# Editing a minibinder against a streptococcal LtrB relaxase domain protein

Target sequence: MIRQLTNDSRVIPYRRPTVKSLQEKITEINLFIELTEADKKYQDIKDELVKEIAEIDIKLNQINEKIANLNKMAEVLINLKSEDVSSRKLARYDFLKLNLPESITVEQVSEEIRAFQEELNHYLYEYENLIKNLEMFVKVLNDKDFDKKFSIEILLE

Starting binder: KKKLTLKKIKKLLKDMDDENSDFVNFLEYMIKRVEKKHDDKDGGGDDEEDLIKILLKFVKFFLRVEKEQ

Modelled complex:
């Protein structure tokens, strides 16, 4: 059975962070930046983090679209063998409309879905790490001890 | 001089305990950012130097937090 034809809760779809949560973090960074002389450089770091998150979001959406299209193909291939005459007729129409190869199999489509699900999980891991990096950035910048002057000669011999 | 500073920071991170992995992951991200600016030779030396200064502030903050625990 193809996973996309069942509402399997263990399929990990792309989940976007809430817009409110990201806006709150960006507002905190901007308020801090307005109070310091170094705010341009912190703004640049924030902008790059937000840009990287947006780029991964685009990739996640593209992969989800590919998986959705492959799920359509798998559904058509399964319905070609359905016991219901109406389902077979519709599947035959869709098979021809999608211009699918005559030799294509459900097993081939399922393997391609699995490959894209692995790629999705990879980018979800990167997405989560980038959000954690943005959170750490905000946390450290809001710490009152962060901008204290002190020597670092121990690190720079 | 800048390559030596990054090398020392990378060595320091290697010796760190995994219990502070969120700080280590963030510092590794920052090092990657500095290395990206260095490889983009048209990016300007001022931007790389400023990133290194910011990186050192984060390293110093992290080391103080670790020491207090």
């Amino acid at each position: 059975m193809i996973r996309q034809l069942t509402n399997d809760s263990r399929v990990i779809p792309y989940r976007r962070p809430t817009v409110k949560s990201l806006q709150e973090k960006i507002t905190e960074i901007n308020l801090f930046i307005e109070l310091t002389e170094a705010d341009k450089k912190y703004q640049d770091i924030k902008d790059e983090l937000v840009k990287e998150i947006a780029e991964i979001d685009i990739k996640l959406n593209q992969i989800n679209e590919k998986i959705a299209n492959l799920n359509k193909m798998a559904e058509v291939l399964i319905n070609l063998k359905s016991e219901d005459v109406s389902s077979r007729k519709l599947a035959r129409y869709d098979f021809l409309k999608l211009n699918l190869p005559e030799s294509i199999t459900v097993e081939q489509v399922s393997e391609e879905i699995r490959a894209f699900q692995e790629e999705l999980n990879h980018y979800l891991y990167e997405y989560e790490n980038l959000i954690k990096n943005l959170e750490m950035f905000v946390k450290v910048l809001n710490d009152k001890d962060f901008d204290k002057k002190f020597s670092i000669e121990i690190l720079l011999e | 001089k800048k390559k030596l500073t990054l090398k020392k920071i990378k060595k320091l991170l290697k010796d760190m305990d995994d219990e502070n992995s969120d700080f280590v992951n963030f510092l590794e991200y920052m090092i990657k950012r500095v290395e990206k600016k260095h490889d983009d030779k048209d990016g300007g030396g001022d931007d790389e130097e400023d990133l290194i200064k910011i990186l050192l502030k984060f390293v110093k903050f992290f080391l103080r937090v670790e020491k207090e625990q």

The target is a Streptococcus protein containing the C-terminal domain of the group II intron-interrupted relaxase LtrB. Its site combines hydrophobic residues, including Ile45, Leu49, Met136, Phe137, Val140 and Phe146, with charged ones such as Lys41, Glu48 and Glu52. The 69-residue binder meets it with helices 2 and 3.

All structures and binding changes here are computed, not measured. Each mutant is compared with the parent sequence, the best design up to that point.

## K57M

Problem: What happens when binder Lys57, on helix 3, becomes methionine?

Solution: K57M is predicted to destabilize the complex, so the parent sequence stays. The lysine lies against target Phe146 and forms a salt bridge with target Asp147. Losing a polar side chain here may be the cost, but the mutant cannot be placed reliably enough to tell.

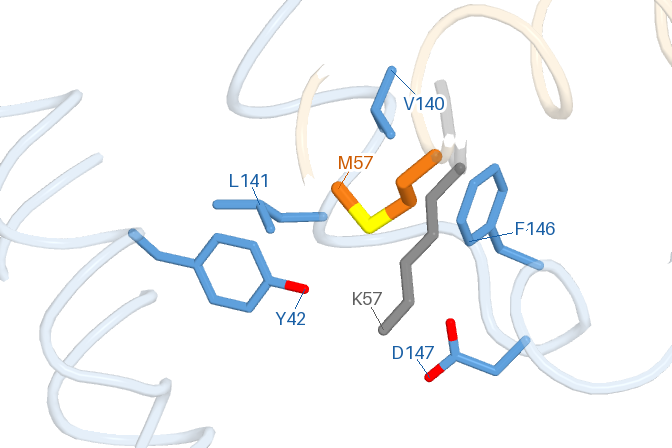
K57M near target Phe146 and Asp147, with the old side chain gray, the new one orange and target residues blue. The close-ups each come from a single predicted structure, whose polar contacts are dashed; the text follows the consensus of the predictions, so the two can differ.

## F58Y

Problem: Can Phe58, on binder helix 3, take an added hydroxyl?

Solution: The edit is predicted to destabilize the complex and is dropped. Phe58 nestles among target Phe137, Val140 and Phe146. A hydroxyl may be awkward to accommodate in this particular parent, though the mutant's position is too uncertain to show it.

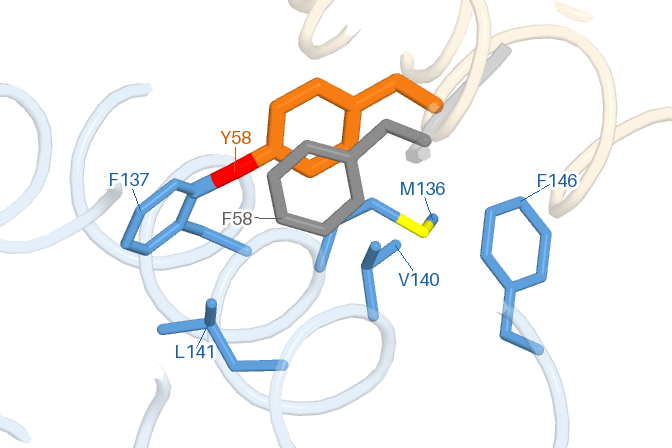
F58Y beside target Phe137, Val140 and Phe146.

## F26W

Problem: How does tryptophan fare in place of Phe26, on binder helix 2?

Solution: It is predicted to destabilize the complex severely and is discarded. Phe26 fits against target Asn133, Met136 and Phe137. The mutant has no dependable binding arrangement, plausibly because the larger ring does not fit.

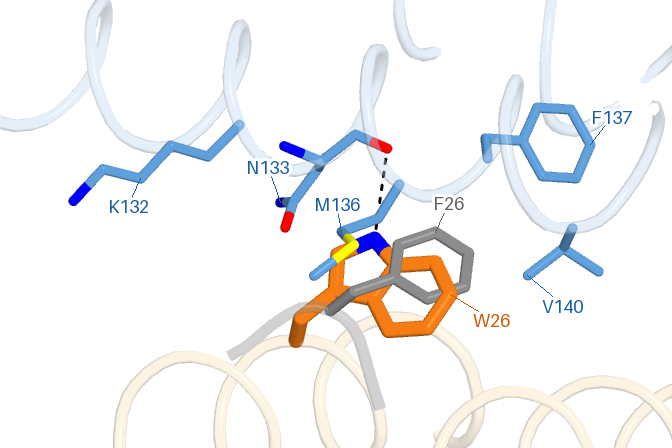
F26W beside target Asn133, Met136 and Phe137.

## Y29W

Problem: What does tryptophan do one turn along helix 2, at binder Tyr29?

Solution: Y29W is predicted to stabilize the complex and joins the parent sequence. Tyrosine touches target Leu49, Glu52, Leu130 and Asn133. Tryptophan trades the last two for target Ile45 and Glu48 and preserves a hydrogen bond to Glu52. Its broad ring probably covers this helix better while still offering a donor. Binder Phe61 also gains contact with target Asp145.

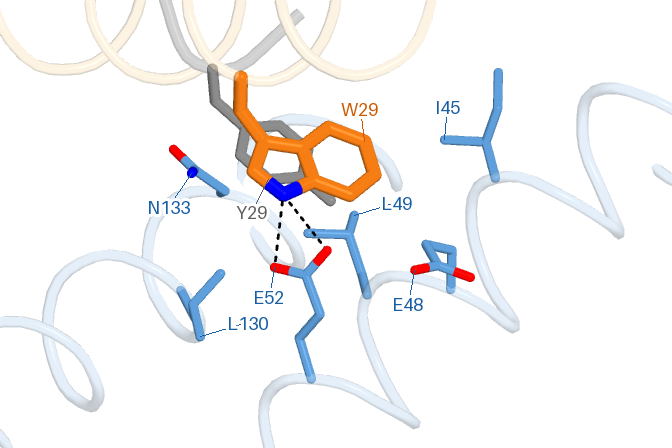
Y29W among target Ile45, Glu48, Leu49 and Glu52.

## D22L

Problem: What follows from replacing Asp22, on binder helix 2, with leucine?

Solution: Predicted stability is essentially unchanged, and the edit is left out. Aspartate grazes target Lys132, Asn133 and Met136, whereas leucine rests more fully on Lys132 and Met136. The added contact may be too peripheral to matter.

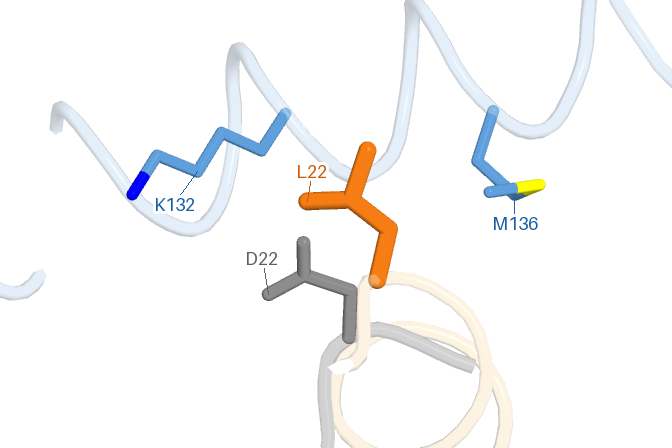
D22L beside target Lys132 and Met136.

## F26L

Problem: How does leucine compare with Phe26 on binder helix 2?

Solution: Leucine is predicted to stabilize the complex and is kept. Both residues contact target Asn133, Met136 and Phe137 and make a backbone hydrogen bond to Asn133, so the contacts alone do not explain the gain. Together with F26W, the result suggests a tight space that suits a smaller hydrophobic group.

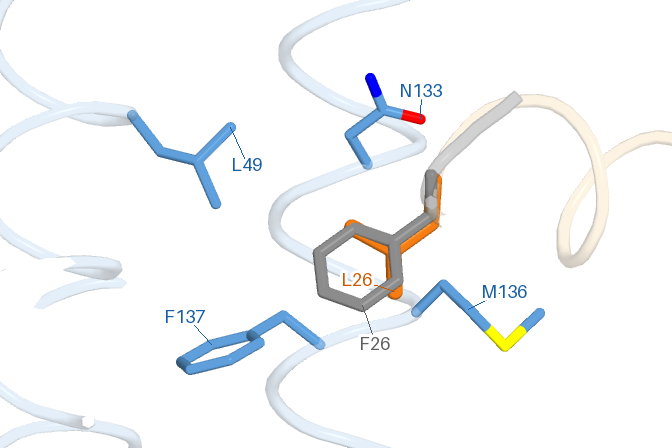
F26L beside target Asn133, Met136 and Phe137.

## K8E and L51D

Problem: What do acids do at binder Lys8, on helix 1, and Leu51, on helix 3?

Solution: Together they are predicted to stabilize the complex, and both carry forward. Position 8 loses a faint contact with target Leu156. Position 51 leaves target Ile45 and brushes target Lys41, where a negative charge could help.

Binder Arg33 now reaches Ile45, binder Asp50 shifts from Lys41 to target Phe150, and binder Lys37 comes near the like-charged Lys41. Neither edit can be credited alone.

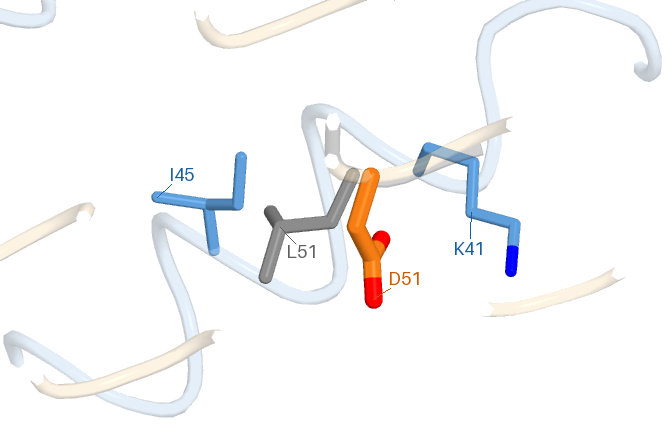
L51D beside target Lys41 and Ile45.

## L56I

Problem: Does swapping Leu56 for its isomer matter on binder helix 3?

Solution: The complex is predicted to be about as stable, so leucine stays. It only skims target Leu156, and isoleucine makes no lasting contact, suggesting a marginal position. Binder Asp22 also loses touch with target Met136.

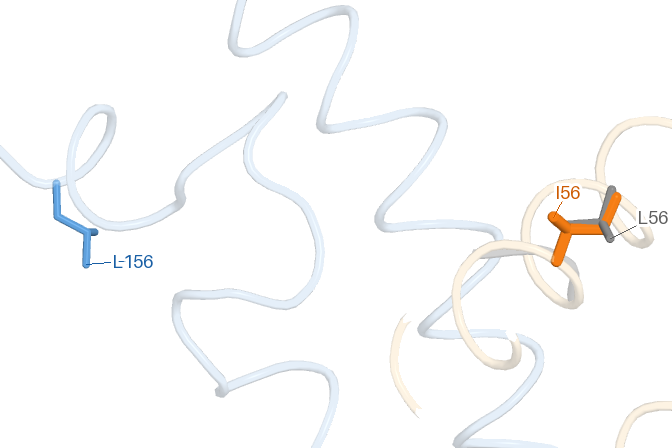
L56I near target Leu156.

## K36R

Problem: What does arginine do in place of Lys36, on binder helix 2?

Solution: It is predicted to be neutral and is not adopted. Lysine has no consistent partner, while arginine forms salt bridges with target Glu48 and Glu52. Exposed ion pairs compete with water, which may explain the lack of benefit.

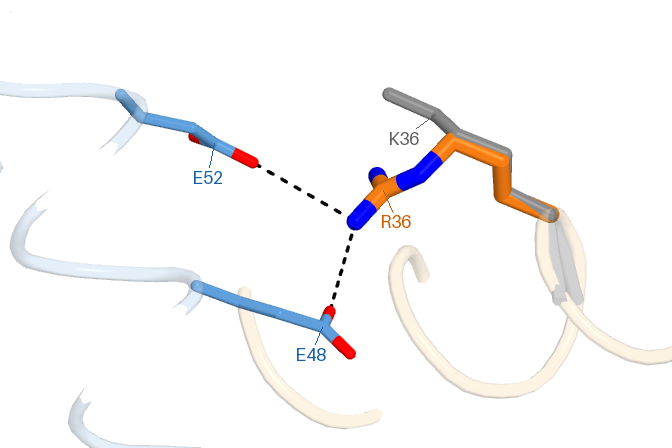
K36R beside target Glu48 and Glu52.

## K36R and K60L

Problem: What if K36R is combined with leucine at Lys60, on binder helix 3?

Solution: Predicted stability holds level, and neither edit is retained. Arg36 pairs with target Glu52. Position 60 exchanges a glancing contact with target Ile154 for packing against target Leu155. Binder Lys57 gains target Ile152, while binder Asp22 loses target Met136. Contacts near the target's C-terminus seem to add little.

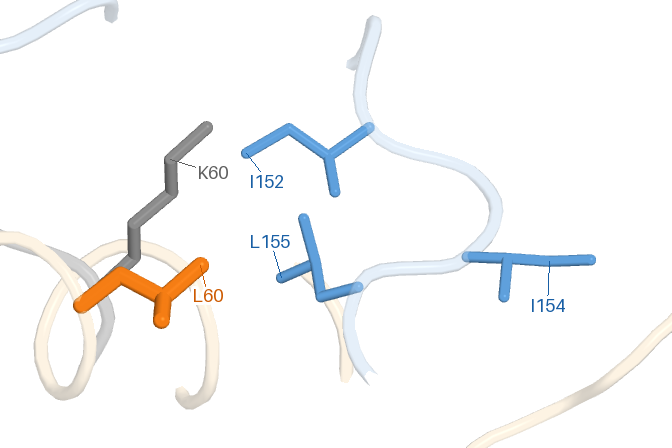
K60L near target Ile154 and Leu155.

## D50I

Problem: How does isoleucine fare at Asp50, on binder helix 3?

Solution: It is predicted neither to stabilize nor to destabilize the complex, and aspartate remains. Both touch target Phe150. Isoleucine adds target Lys41, while binder Asp22 loses target Met136. The charge at position 50 appears dispensable in this parent.

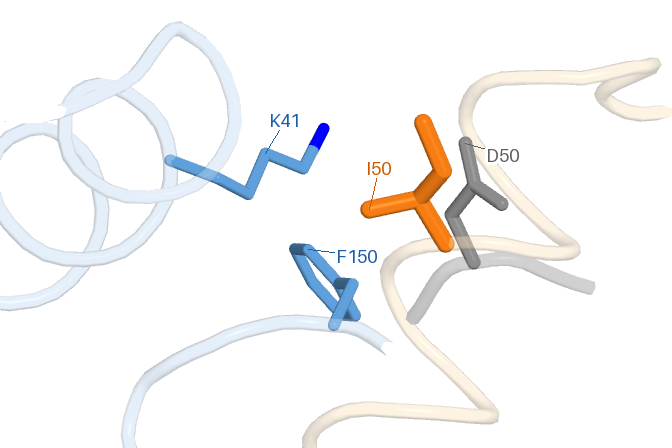
D50I beside target Lys41 and Phe150.

## F58Y in the current parent

Problem: What does tyrosine at binder position 58 do now that the parent sequence has changed?

Solution: This time it is predicted to make little difference, and phenylalanine stays. Tyrosine keeps target Phe137, Val140 and Phe146, trades Leu141 for Tyr42, and hydrogen-bonds to the Phe137 backbone. Binder Asp50 and Ile54 lose target Phe150, Asp50 regains target Lys41, and binder Asp22 loses target Met136. Tolerance of the hydroxyl apparently depends on the rest of the binder.

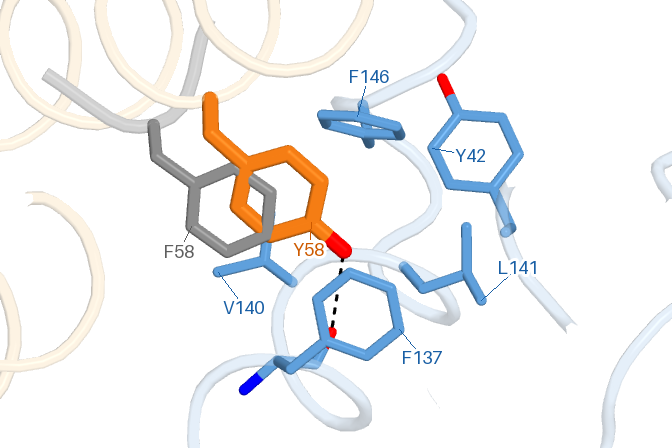
F58Y among target Tyr42, Phe137, Val140, Leu141 and Phe146.

## W29K

Problem: What happens with lysine at Trp29, on binder helix 2?

Solution: W29K is predicted to destabilize the complex sharply and is rejected. Tryptophan covers target Ile45, Glu48, Leu49 and Glu52, whereas the mutant's placement is unresolved. Lysine could in principle pair with the glutamates, but it probably cannot replace a ring's hydrophobic surface.

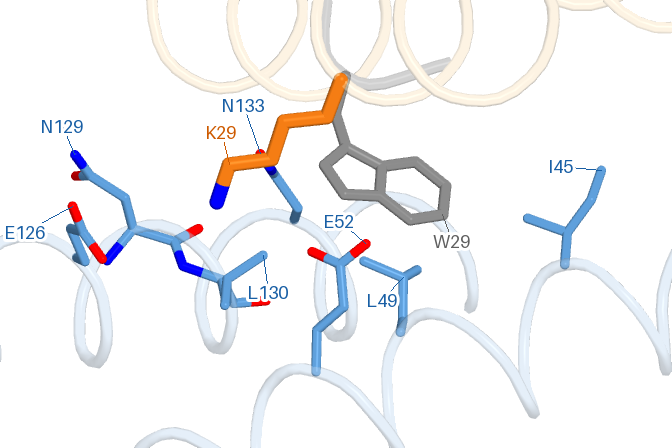
W29K laid onto the parent's pose, near target Ile45, Leu49 and Glu52.

## K1R and K57R

Problem: What do arginines do at the binder's N-terminal Lys1 and at Lys57 on helix 3?

Solution: No real change in stability is predicted, and both are set aside. Position 1 stays clear of the target. Lys57 touches target Phe146 and hydrogen-bonds to the backbone of target Asp147 and Lys149. Arginine contacts Phe146, Lys149 and Phe150, bonding to the Phe150 backbone instead, seemingly an even exchange.

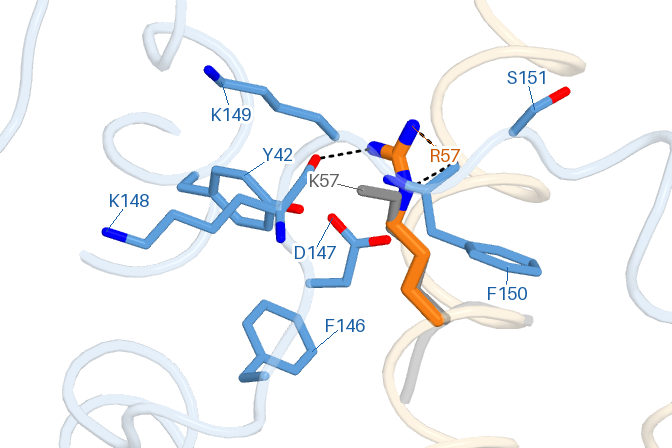
K57R near target Phe146, Asp147, Lys149 and Phe150.

## F23I, R33W, F58H and F61K

Problem: How does the binder respond to F23I and R33W on helix 2, plus F58H and F61K on helix 3?

Solution: The set is predicted to destabilize the complex greatly and is abandoned. In the parent, the three phenylalanines collectively cover target Met136, Phe137, Val140, Leu141 and Phe146, and Arg33 forms a salt bridge with target Glu48. The mutant has no trustworthy pose. Polar groups at 58 and 61 plausibly disrupt the hydrophobic contact, but no edit is isolated.

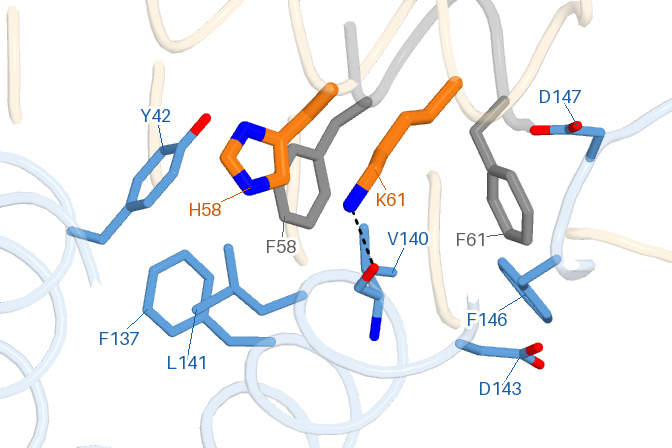
F61K and F58H near target Phe137, Val140, Asp143 and Phe146.

## D47G, D51R, L56V and F58M

Problem: What comes of D47G, D51R, L56V and F58M together on binder helix 3?

Solution: They are predicted to destabilize the complex, so none is kept. Gly47 forfeits a salt bridge with target Lys41, Val56 loses a faint contact with target Leu156, and Met58 keeps the phenylalanine's partners except target Leu141. Arg51 reaches target Ile45 and Glu48, while binder Arg33 stops packing against them and pairs with target Glu52. The lost bridge, lost ring or shifted arginine could each contribute.

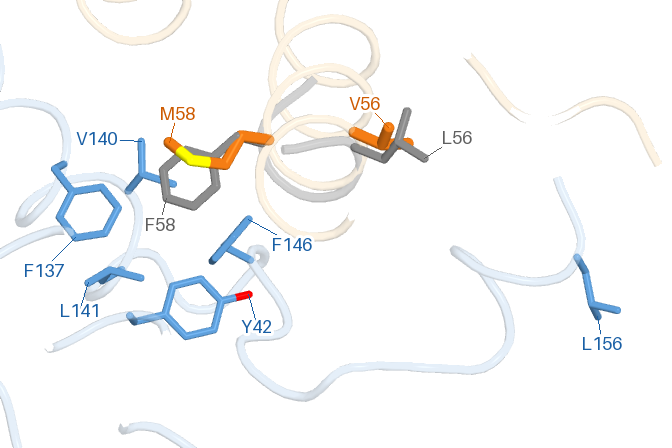
F58M and L56V with target Phe137, Val140, Leu141, Phe146 and Leu156.

## F23E, K57S, K60L and R64E

Problem: How does the binder respond to F23E on helix 2, plus K57S, K60L and R64E on helix 3?

Solution: The set is predicted to stabilize the complex, and all four enter the parent sequence. Glu23 keeps target Met136 but releases Val140. Ser57 touches target Phe146 and Ser151, without the lysine's backbone hydrogen bonds. Leu60 and Glu64 lose their predecessors' contacts with target Ile154 and Asp145, respectively.

Meanwhile, binder Phe62 settles onto target Met136 and Val140, binder Asp50 regains target Lys41, and binder Asp22 leaves Met136. Removing Phe23 may make room for Phe62, though the gain cannot be assigned to one edit.

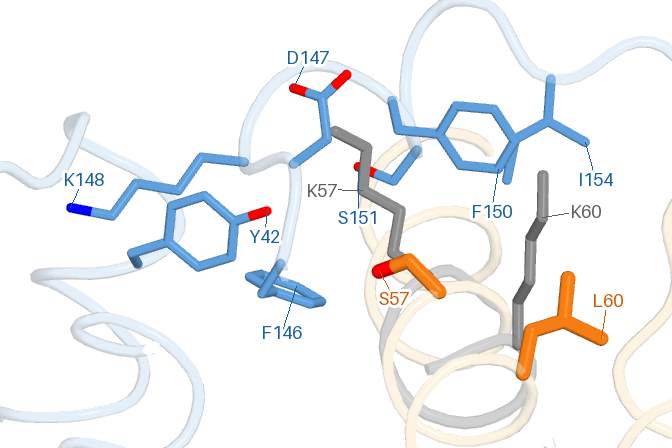
K57S and K60L near target Phe146, Asp147, Ser151 and Ile154.

## L4I, E23R, D47S and K53L

Problem: What follows from L4I in the binder's opening loop, E23R on helix 2, and D47S and K53L on helix 3?

Solution: Predicted stability is much the same, and the parent sequence stands. Position 4 stays off the target, and position 23 touches target Met136 with either charge. Ser47 gives up the salt bridge with target Lys41, while position 53 moves from target Ser151 to Ile152 and Leu156. Binder Phe58 also gains target Leu141. Gains and losses may cancel.

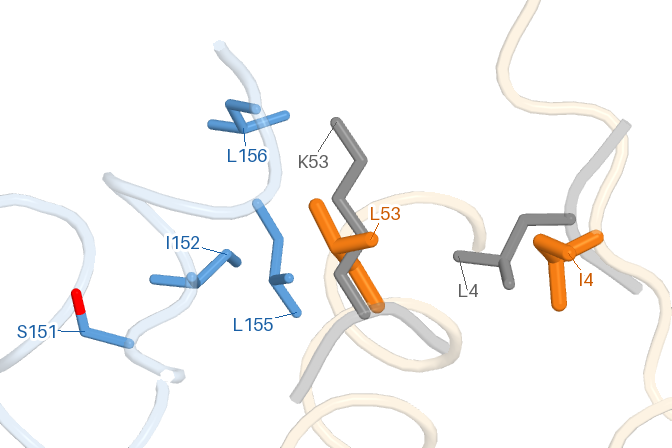
K53L and L4I, with target Ser151, Ile152, Leu155 and Leu156.

## K2A

Problem: Does trimming Lys2 to alanine in the binder's opening loop matter?

Solution: The edit is predicted to be neutral and is not kept. Neither side chain makes a persistent contact with the target, which likely explains the result.

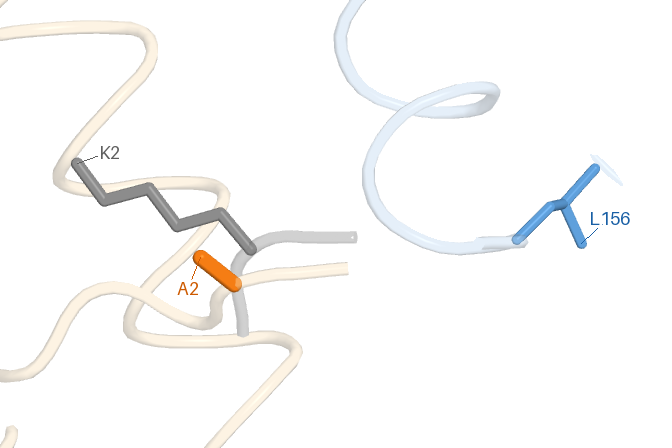
K2A shown with target Leu156.

## The resulting design

The best design carries K8E, F23E, F26L, Y29W, L51D, K57S, K60L and R64E. Its interface is modelled with confidence, and the complex is predicted to be far more stable than at the start.

Final binder: KKKLTLKEIKKLLKDMDDENSDEVNLLEWMIKRVEKKHDDKDGGGDDEEDDIKILLSFVLFFLEVEKEQ

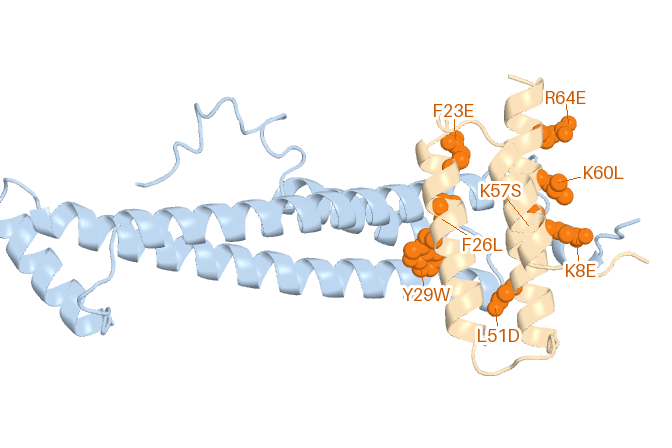
The whole final complex, with the target pale blue, the binder pale orange and side chains that differ from the start as orange spheres.

## What this target wants

On binder helix 2, the predictions favor a compact hydrophobic residue at 26, with leucine against target Asn133, Met136 and Phe137. At 29 they favor tryptophan, whose broad ring covers target Ile45 and Leu49 and donates a hydrogen bond to Glu52.

On helix 3, the favored design places Phe58, Phe61 and Phe62 over the patch formed by target Met136, Phe137, Val140 and Phe146, with Ile54 against target Tyr42 and Ile45. Binder Arg33 and Asp47 complement target Glu48 and Lys41. Of these positions, only 58 is edited alone, so the others' roles are inferred from contacts.

The predictions argue against tryptophan at 26, lysine at 29, methionine at 57 in the starting context, and replacing several interface rings with polar groups at once. Tyrosine at 58 is at best neutral, and extra salt bridges or hydrophobic contacts at the rim bring little predicted benefit.